The target is a DUF2442 domain-containing protein from Pseudomonadota.

Target sequence: MDWDVVKVKPLDGYRLHLKLADGKEGIVDLTPLLSKKGFQELQDRDYFCRVFPFLGALTWPNGQDISPEWVLEHLTPNTEEVPV

Starting antibody Fv, with heavy (HC) and light (LC) chains each numbered sequentially: VH: QVQLVQSGAEVKKPGASVKVSCKASGYTFTSSGINWMRQAPGQGLEWMGWIRTFRGATTYADKFQGRVTFTLDTSISTAYMELSRLRSDDTAVYYCARLRRGGPSPGIRLDIWGQGTLVTVSS VL: DVVMTQSPLSLPVTLGQPASISCRSSQSLSPNPGLNFLHWYLQKPGQSPQLLIYLASKRFSGVPDRFSGSGSGTDFTLKISRVEAEDVGVYYCMQWLTYPSTFGQGTKLEIK

Backbone model:
């Protein structure tokens, strides 16, 4: 799937660097979700960093997940390709 | 009220195709996925695949690859499953179900199922 | 494909007594400690399946607390502490760690 998450790397704060199945990369900031029901556990930095991609979604060990659709709406894409 | 309503029962001959509809209501259709399962008479459930309702990306179980096609009409919040080159062992009740993922509730689950559509394939 | 094996396949139970259903997978459903991609559904007579338990142990909204799920890795259990008449039907476990998603054969619970 073009927009499935295939790699994830936690950054400082509550940001994730993502690679999508079509090769696009970008950053999402999860701070807006941390107050929502079911996501408050992500405020623990050690737990936040245990994220992994699963079925194209961002997933945490206790079952929190973030859909590829949400990611696409909130992704800050690389605004420049590296010049050749 | 969140629900999925499927099209009515179908009787088909071997070699034909069938297209089952699944109309969603009571939630944002493009925020989830639709899965398709079937259940042959007296048998268990079999997963056929799913379609992501945001942009229509599909994943098919290998068993059905090349015979099944999932499509969407987002303007009427409806998903479709079309199965071609029907055989008698395709006789089953076909279900659609919503994949719940993301948002404020954690977890991956099929939380809402359609009522089922009986497809009978006989000569 | 991940094979899901349920036991028993037929489960006659006296009203008010406990029931226990086992589900075993041919490979681990736990990609991380504490997370198991196993779910339980009930199909009541003449109805479509309904979700009971997700992620091995989490009760779906509106499911009575007499239902509980446990287990990890390859071995999982659904328990009903006191069976009621509305619990009659076929119980399925389902995995969705890998494609294709697969179901157990079903356990038919009946009141004897």
């Amino acid at each position: 799937m073009d927009w499935d998450v295939v790699k994830v790397k936690p950054l400082d704060g509550y940001r994730l660097h993502l690679k999508l199945a079509d090769g696009k990369e970008g950053i999402v900031d999860l701070t807006p979700l941390l107050s929502k029901k079911g996501f408050q556990e992500l405020q623990d930095r050690d737990y936040f960093c245990r994220v992994f991609p699963f079925l194209g979604a961002l997933t945490w060990p206790n079952g929190q997940d973030i859909s590829p659709e949400w990611v696409l709406e909130h992704l800050t894409p690389n605004t420049e390709e590296v010049p050749v | 009220q969140v629900q999925l309503v499927q099209s009515g029962a179908e009787v088909k001959k071997p070699g034909a195709s069938v297209k089952v509809s699944c109309k969603a209501s009571g939630y944002t259709f493009t925020s989830s996925g639709i899965n398709w399962m079937r259940q042959a008479p007296g048998q268990g459930l079999e997963w056929m695949g799913w379609i992501r309702t945001f942009r229509g990306a599909t994943t098919y179980a290998d068993k059905f690859q090349g015979r099944v096609t999932f499509t969407l009409d987002t303007s009427i919040s409806t998903a479709y499953m079309e199965l071609s080159r029907l055989r008698s062992d395709d006789t089953a009740v076909y279900y659609c179900a919503r994949l719940r993922r993301g948002g404020p509730s954690p977890g991956i689950r099929l939380d809402i199922w359609g009522q089922g559509t009986l497809v009978t394939v006989s000569s | 494909d991940v094979v899901m094996t349920q036991s028993p396949l037929s489960l006659p139970v006296t009203l008010g007594q406990p029931a226990s259903i086992s589900c075993r997978s041919s490979q681990s459903l736990s990609p991380n400690p504490g997370l198991n991609f196993l779910h339980w559904y009930l199909q009541k007579p003449g109805q479509s399946p309904q979700l009971l338990i997700y992620l091995a142990s989490k009760r779906f909204s509106g499911v009575p607390d007499r239902f509980s799920g446990s287990g990890s890795g390859t071995d999982f259990t659904l328990k009903i502490s006191r069976v009621e008449a509305e619990d009659v039907g076929v119980y399925y476990c389902m995995q969705w760690l890998t494609y294709p998603s697969t179901f157990g054969q079903g356990t038919k619970l009946e009141i004897k």

All structures here, and all gains, losses and ties in binding, were computed rather than measured.

## Variant 1: HC Ala57Gly

Carrying HC Ala57Gly, the antibody was predicted to bind better than the starting design. The start had no reliable placement on the target, whereas this variant settled with Gly57, in CDR-H2, just grazing target Met1 and Trp3. So light a contact hardly explains the gain; removing the methyl group may have relieved crowding or freed the backbone. This became the current lead.

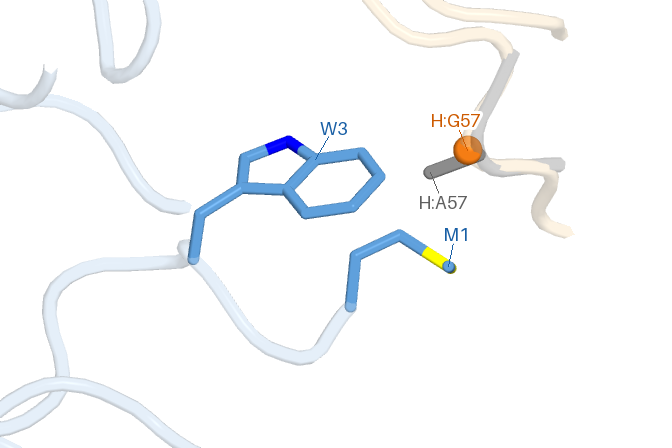
HC Ala57Gly beside target Met1 and Trp3, with the old side chain in gray, the new residue in orange and the target in blue. Each close-up shows one of several predicted models, with close polar atoms joined by dashes; the discussion ignores those that don't recur across predictions.

## Variant 2: HC Ile108Tyr

Relative to the current lead, HC Ile108Tyr made the antibody a poorer predicted binder. Ile108 in CDR-H3 had packed against target Phe54, and with tyrosine the binding mode became uncertain. The longer ring and its hydroxyl probably fitted badly where a compact aliphatic group had sat.

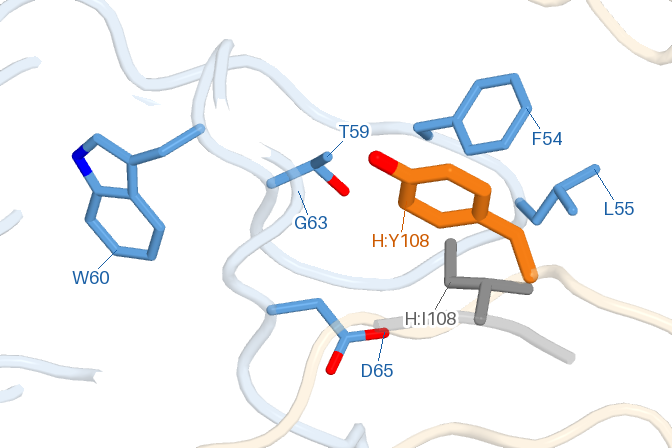
HC Ile108Tyr among target Phe54, Leu55, Thr59, Trp60, Gly63 and Asp65.

## Variant 3: LC Trp96Met

The computed affinity of the LC Trp96Met variant came out behind the current lead. Trp96 in CDR-L3 had rested on target Leu55, and no convincing complex formed without it. Methionine is also hydrophobic, but its flexible chain presumably could not replace the broad, rigid indole face.

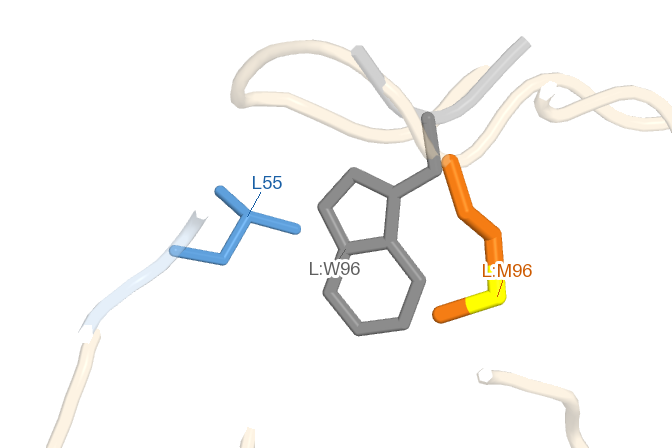
LC Trp96Met next to target Leu55.

## Variant 4: HC Pro106Ser

HC Pro106Ser seemed to leave modelled complex formation about where it was, and the current lead was kept. Pro106 in CDR-H3 had packed against target Gln64, while serine only brushed target Gly63 and Asp65. LC Asn32 also lost its contact with target Pro61. Neither lost contact appeared essential in this background.

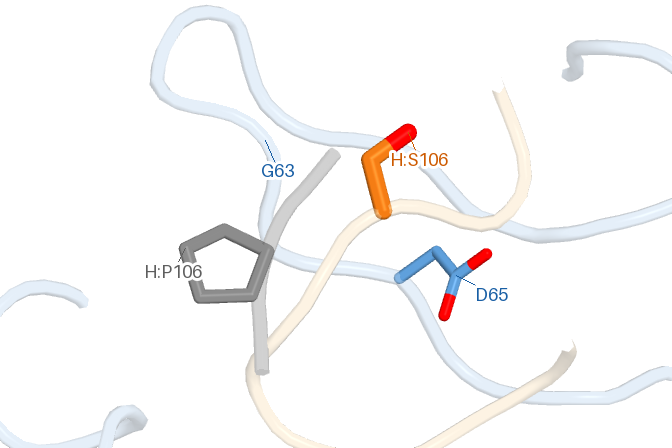
HC Pro106Ser near target Gly63 and Asp65, with the old binder laid onto the new pose.

## Variant 5: LC Leu35Met

The prediction for LC Leu35Met was essentially unaltered binding, so it was not carried forward. Both side chains at this CDR-L1 position lay against target Phe52 and Pro61, as suits hydrophobic residues of similar size.

Elsewhere, gains and losses may have cancelled. HC Pro104, LC Phe37 and LC Lys58 picked up packing against target Lys37, Phe52 and Asn62, respectively. Meanwhile HC Arg52 lost its salt bridge to target Asp4, HC Arg55 left target Leu72, and LC Pro31 left target Phe52.

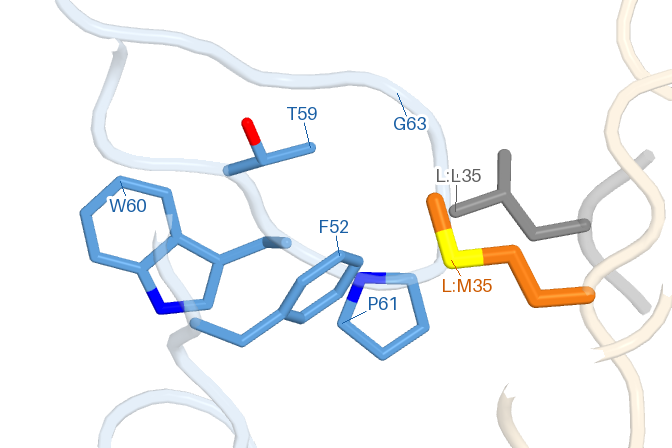
LC Leu35Met with target Phe52, Thr59, Trp60, Pro61 and Gly63.

## Variant 6: HC Arg55Glu

With HC Arg55Glu, predicted binding was severely impaired relative to the current lead. Arg55 in CDR-H2 had lain against target Trp3 and Leu72, and the variant could not be placed with confidence. Glutamate is shorter and cannot offer an aromatic ring a positive charge, and the target's acidic residues may also have repelled it.

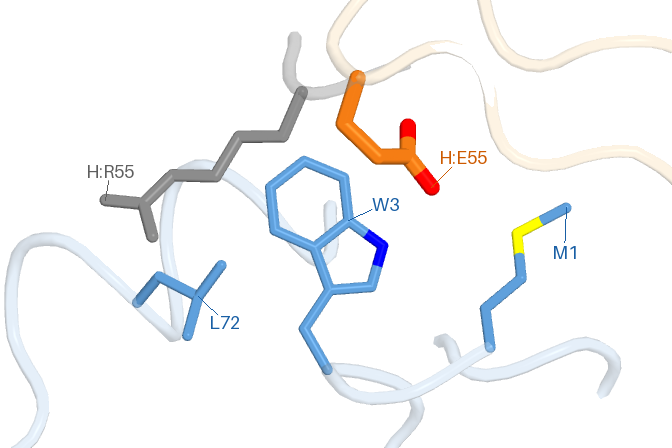
HC Arg55Glu beside target Met1, Trp3 and Leu72.

## Variant 7: LC Gly34Ser

LC Gly34Ser made the antibody a weaker predicted binder than the current lead. Gly34 in CDR-L1 had only skimmed target Pro61, yet serine left the complex poorly defined. The contact alone does not account for this; the loop may need glycine's backbone freedom, or lack room for a side chain.

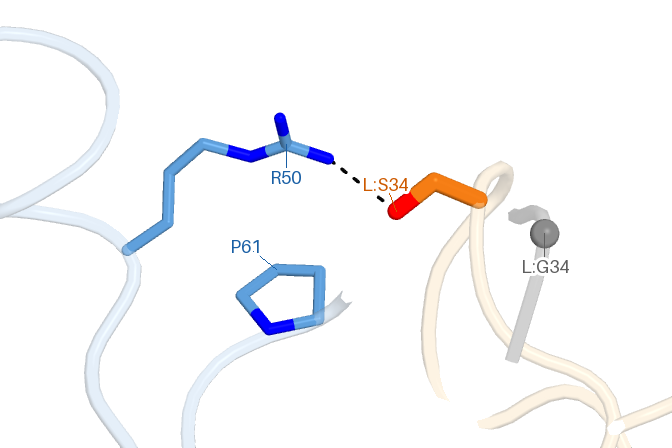
LC Gly34Ser near target Arg50 and Pro61.

## Variant 8: HC Phe54Gly

Set against the current lead, the expected affinity of HC Phe54Gly fell behind. This CDR-H2 ring had packed against target Glu69 and Glu73, and no dependable binding mode survived its removal. Glycine both takes away packing surface and loosens a loop, and either could have mattered.

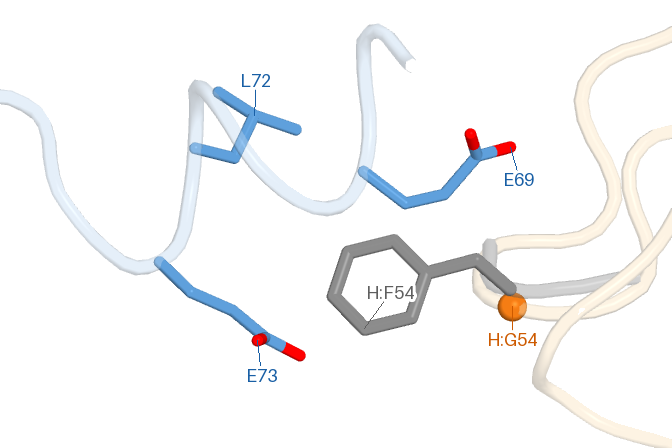
HC Phe54Gly, laid onto the earlier design's pose, with target Glu69, Leu72 and Glu73.

## Variant 9: HC Ile108Arg

Relative to the current lead, HC Ile108Arg was predicted to disfavor complex formation. The isoleucine's packing against target Phe54 again gave way to an uncertain placement. Tyrosine and arginine are both larger and more polar than isoleucine, which suggests that this site prefers a compact hydrophobic side chain.

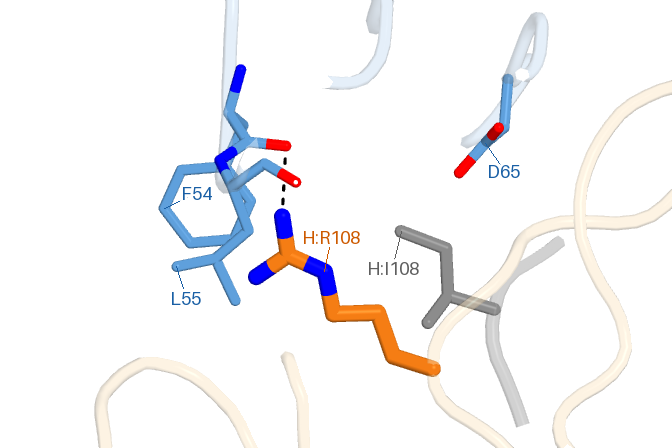
HC Ile108Arg with target Phe54, Leu55 and Asp65.

## Variant 10: HC Gly57Trp

For HC Gly57Trp, the calculation gave poorer binding than the current lead. Glycine had sat at the edge of target Met1 and Trp3, and tryptophan yielded no credible complex. Since alanine also did worse than glycine, the likely requirement is minimal bulk or a backbone shape that glycine adopts most easily.

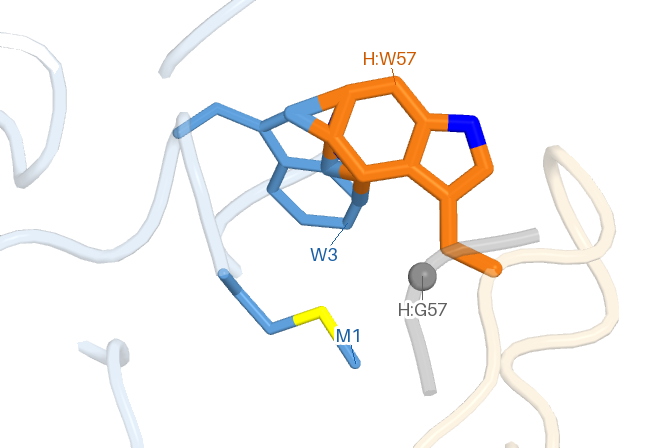
HC Gly57Trp beside target Met1 and Trp3.

## Variant 11: HC Gly103Tyr

Carrying HC Gly103Tyr, the antibody was greatly improved in predicted binding and became the current lead. Gly103 in CDR-H3 had made only glancing contact with target Phe39, Asp65, Ile66 and Ser67. Tyrosine packed against target Leu33, Lys36 and Phe39, where a leucine, a lysine's aliphatic stem and a ring offer good partners for an aromatic group.

The surrounding loop adjusted too. HC Pro106 replaced HC Pro104 against target Phe39, and the HC Gly107 backbone gained a hydrogen bond to target Asp65. HC Arg101 now packed against target Ala57, giving up its salt bridge to target Asp65 and its hydrogen bond to the target Phe54 backbone. The new contacts apparently more than repaid those losses.

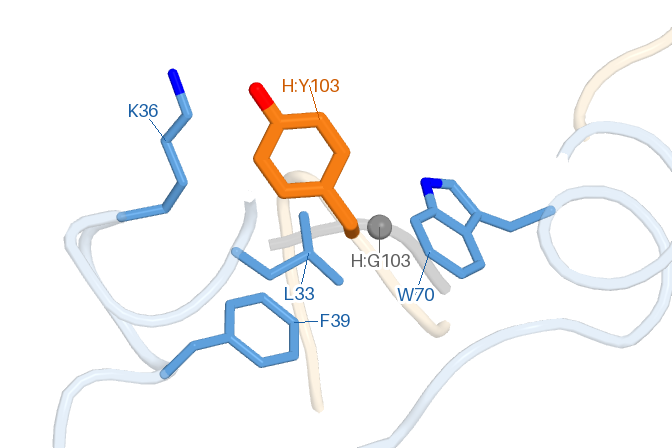
HC Gly103Tyr among target Leu33, Lys36, Phe39 and Trp70.

## Variant 12: LC Leu55Ile

Relative to the current lead, LC Leu55Ile made the antibody a far poorer predicted binder. This CDR-L2 leucine had scarcely reached target Gly63, yet its isomer left no well-defined complex. The contacts do not explain so large an effect, although branching closer to the backbone might have disturbed neighboring loops.

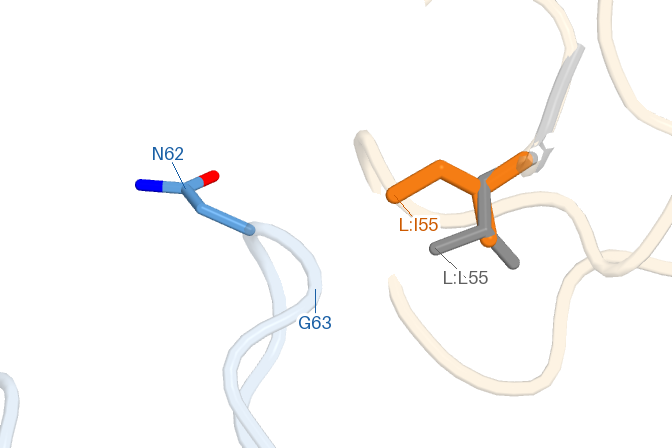
LC Leu55Ile near target Asn62 and Gly63.

## Variant 13: LC Leu97Ile

The modelled affinity of LC Leu97Ile came out about even with the current lead, which was retained. Either residue at this CDR-L3 position packed against target Phe54, and an added contact between LC Pro31 and target Phe52 brought no clear benefit. The exact branching seemed to matter little here.

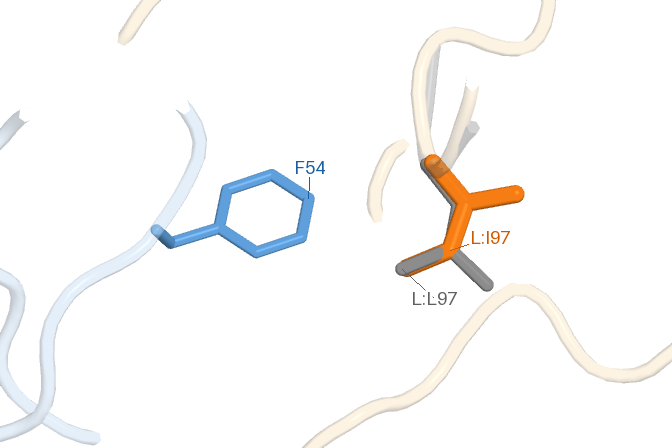
LC Leu97Ile next to target Phe54.

## Variant 14: HC Phe54Asp

HC Phe54Asp was predicted to disfavor complex formation strongly. In the current lead the ring lay against target Glu69 and Leu72, whereas the variant had no trustworthy placement. Like glycine, aspartate removed the aromatic surface, and it probably added repulsion from target Glu69.

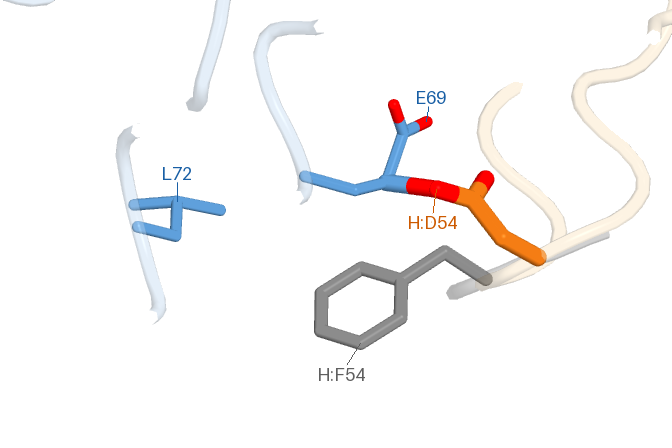
HC Phe54Asp beside target Glu69 and Leu72.

## Variant 15: HC Gly107Ser

The computed result for HC Gly107Ser was much weaker binding than the current lead. The Gly107 backbone in CDR-H3 had hydrogen-bonded to target Asp65, and with serine the antibody no longer docked convincingly. Even a small side chain may obstruct the close approach or loop geometry that this bond needs.

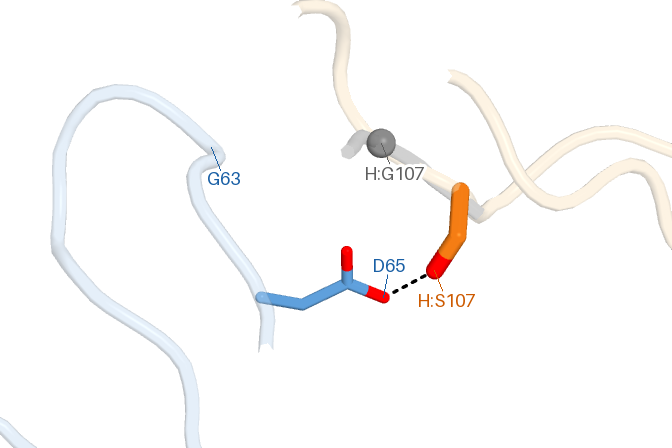
HC Gly107Ser with target Gly63 and Asp65.

## Variant 16: LC Phe37Ala

With LC Phe37Ala, predicted binding was greatly improved over the current lead, and the substitution was kept. Alanine at this CDR-L1 position still packed against target Phe54, although LC Leu97 no longer did. HC Gly107 gained a backbone-to-backbone hydrogen bond with target Gly63, HC Phe54 reached target Trp3, and LC Pro31 met target Phe52. Gains across both chains suggest that the bulky ring had kept the antibody from seating fully.

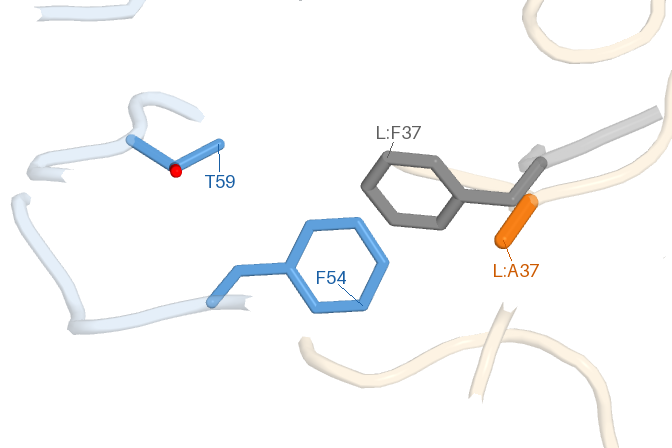
LC Phe37Ala beside target Phe54 and Thr59.

## The final design

The best design overall was variant 16, combining HC Ala57Gly/Gly103Tyr with LC Phe37Ala. It was predicted to bind far better than the start, with a confidently modelled interface.

Final sequence: VH: QVQLVQSGAEVKKPGASVKVSCKASGYTFTSSGINWMRQAPGQGLEWMGWIRTFRGGTTYADKFQGRVTFTLDTSISTAYMELSRLRSDDTAVYYCARLRRGYPSPGIRLDIWGQGTLVTVSS VL: DVVMTQSPLSLPVTLGQPASISCRSSQSLSPNPGLNALHWYLQKPGQSPQLLIYLASKRFSGVPDRFSGSGSGTDFTLKISRVEAEDVGVYYCMQWLTYPSTFGQGTKLEIK

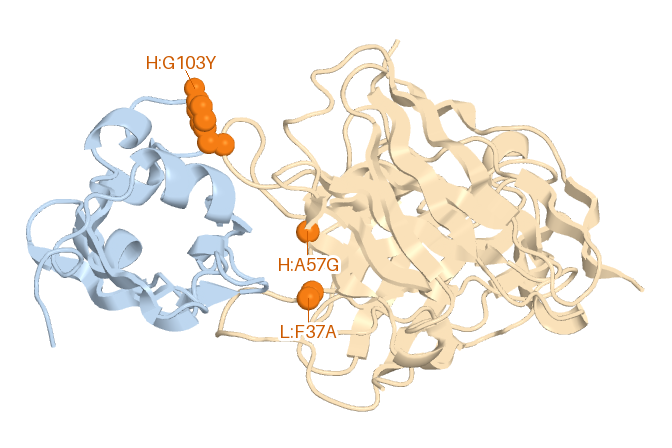
The whole final complex, with the target in pale blue, the antibody in pale orange and the side chains that differ from the start as orange spheres.

## What this target wants from a binder

In CDR-H3, the predictions favor tyrosine at HC 103 against target Leu33, Lys36 and Phe39, glycine at HC 107 for backbone bonds to target Gly63 and Asp65, and a compact hydrophobic residue such as isoleucine at HC 108. In CDR-H2, they favor an aromatic ring at HC 54 against target Trp3, Glu69 and Leu72, arginine at HC 55 on target Trp3, and glycine at HC 57. HC Arg101, HC Gly102 and LC Lys58 also supplied hydrogen bonds in the final model, but were never varied.

The light chain covered the target's hydrophobic Phe52, Phe54, Leu55 and Pro61. There the predictions favor a broad tryptophan at LC 96 but a small alanine at LC 37. Similar hydrophobic residues were tolerated at LC 35 and LC 97, as was serine at HC 106 before HC Tyr103 was introduced.

They argue against acidic residues at HC 54 and HC 55, stripping the ring from HC 54, larger polar residues at HC 108, and adding side chains at HC 57, HC 107 or LC 34. LC Leu55 is also best left alone: even a conservative substitution at a position with little target contact can carry a large predicted cost.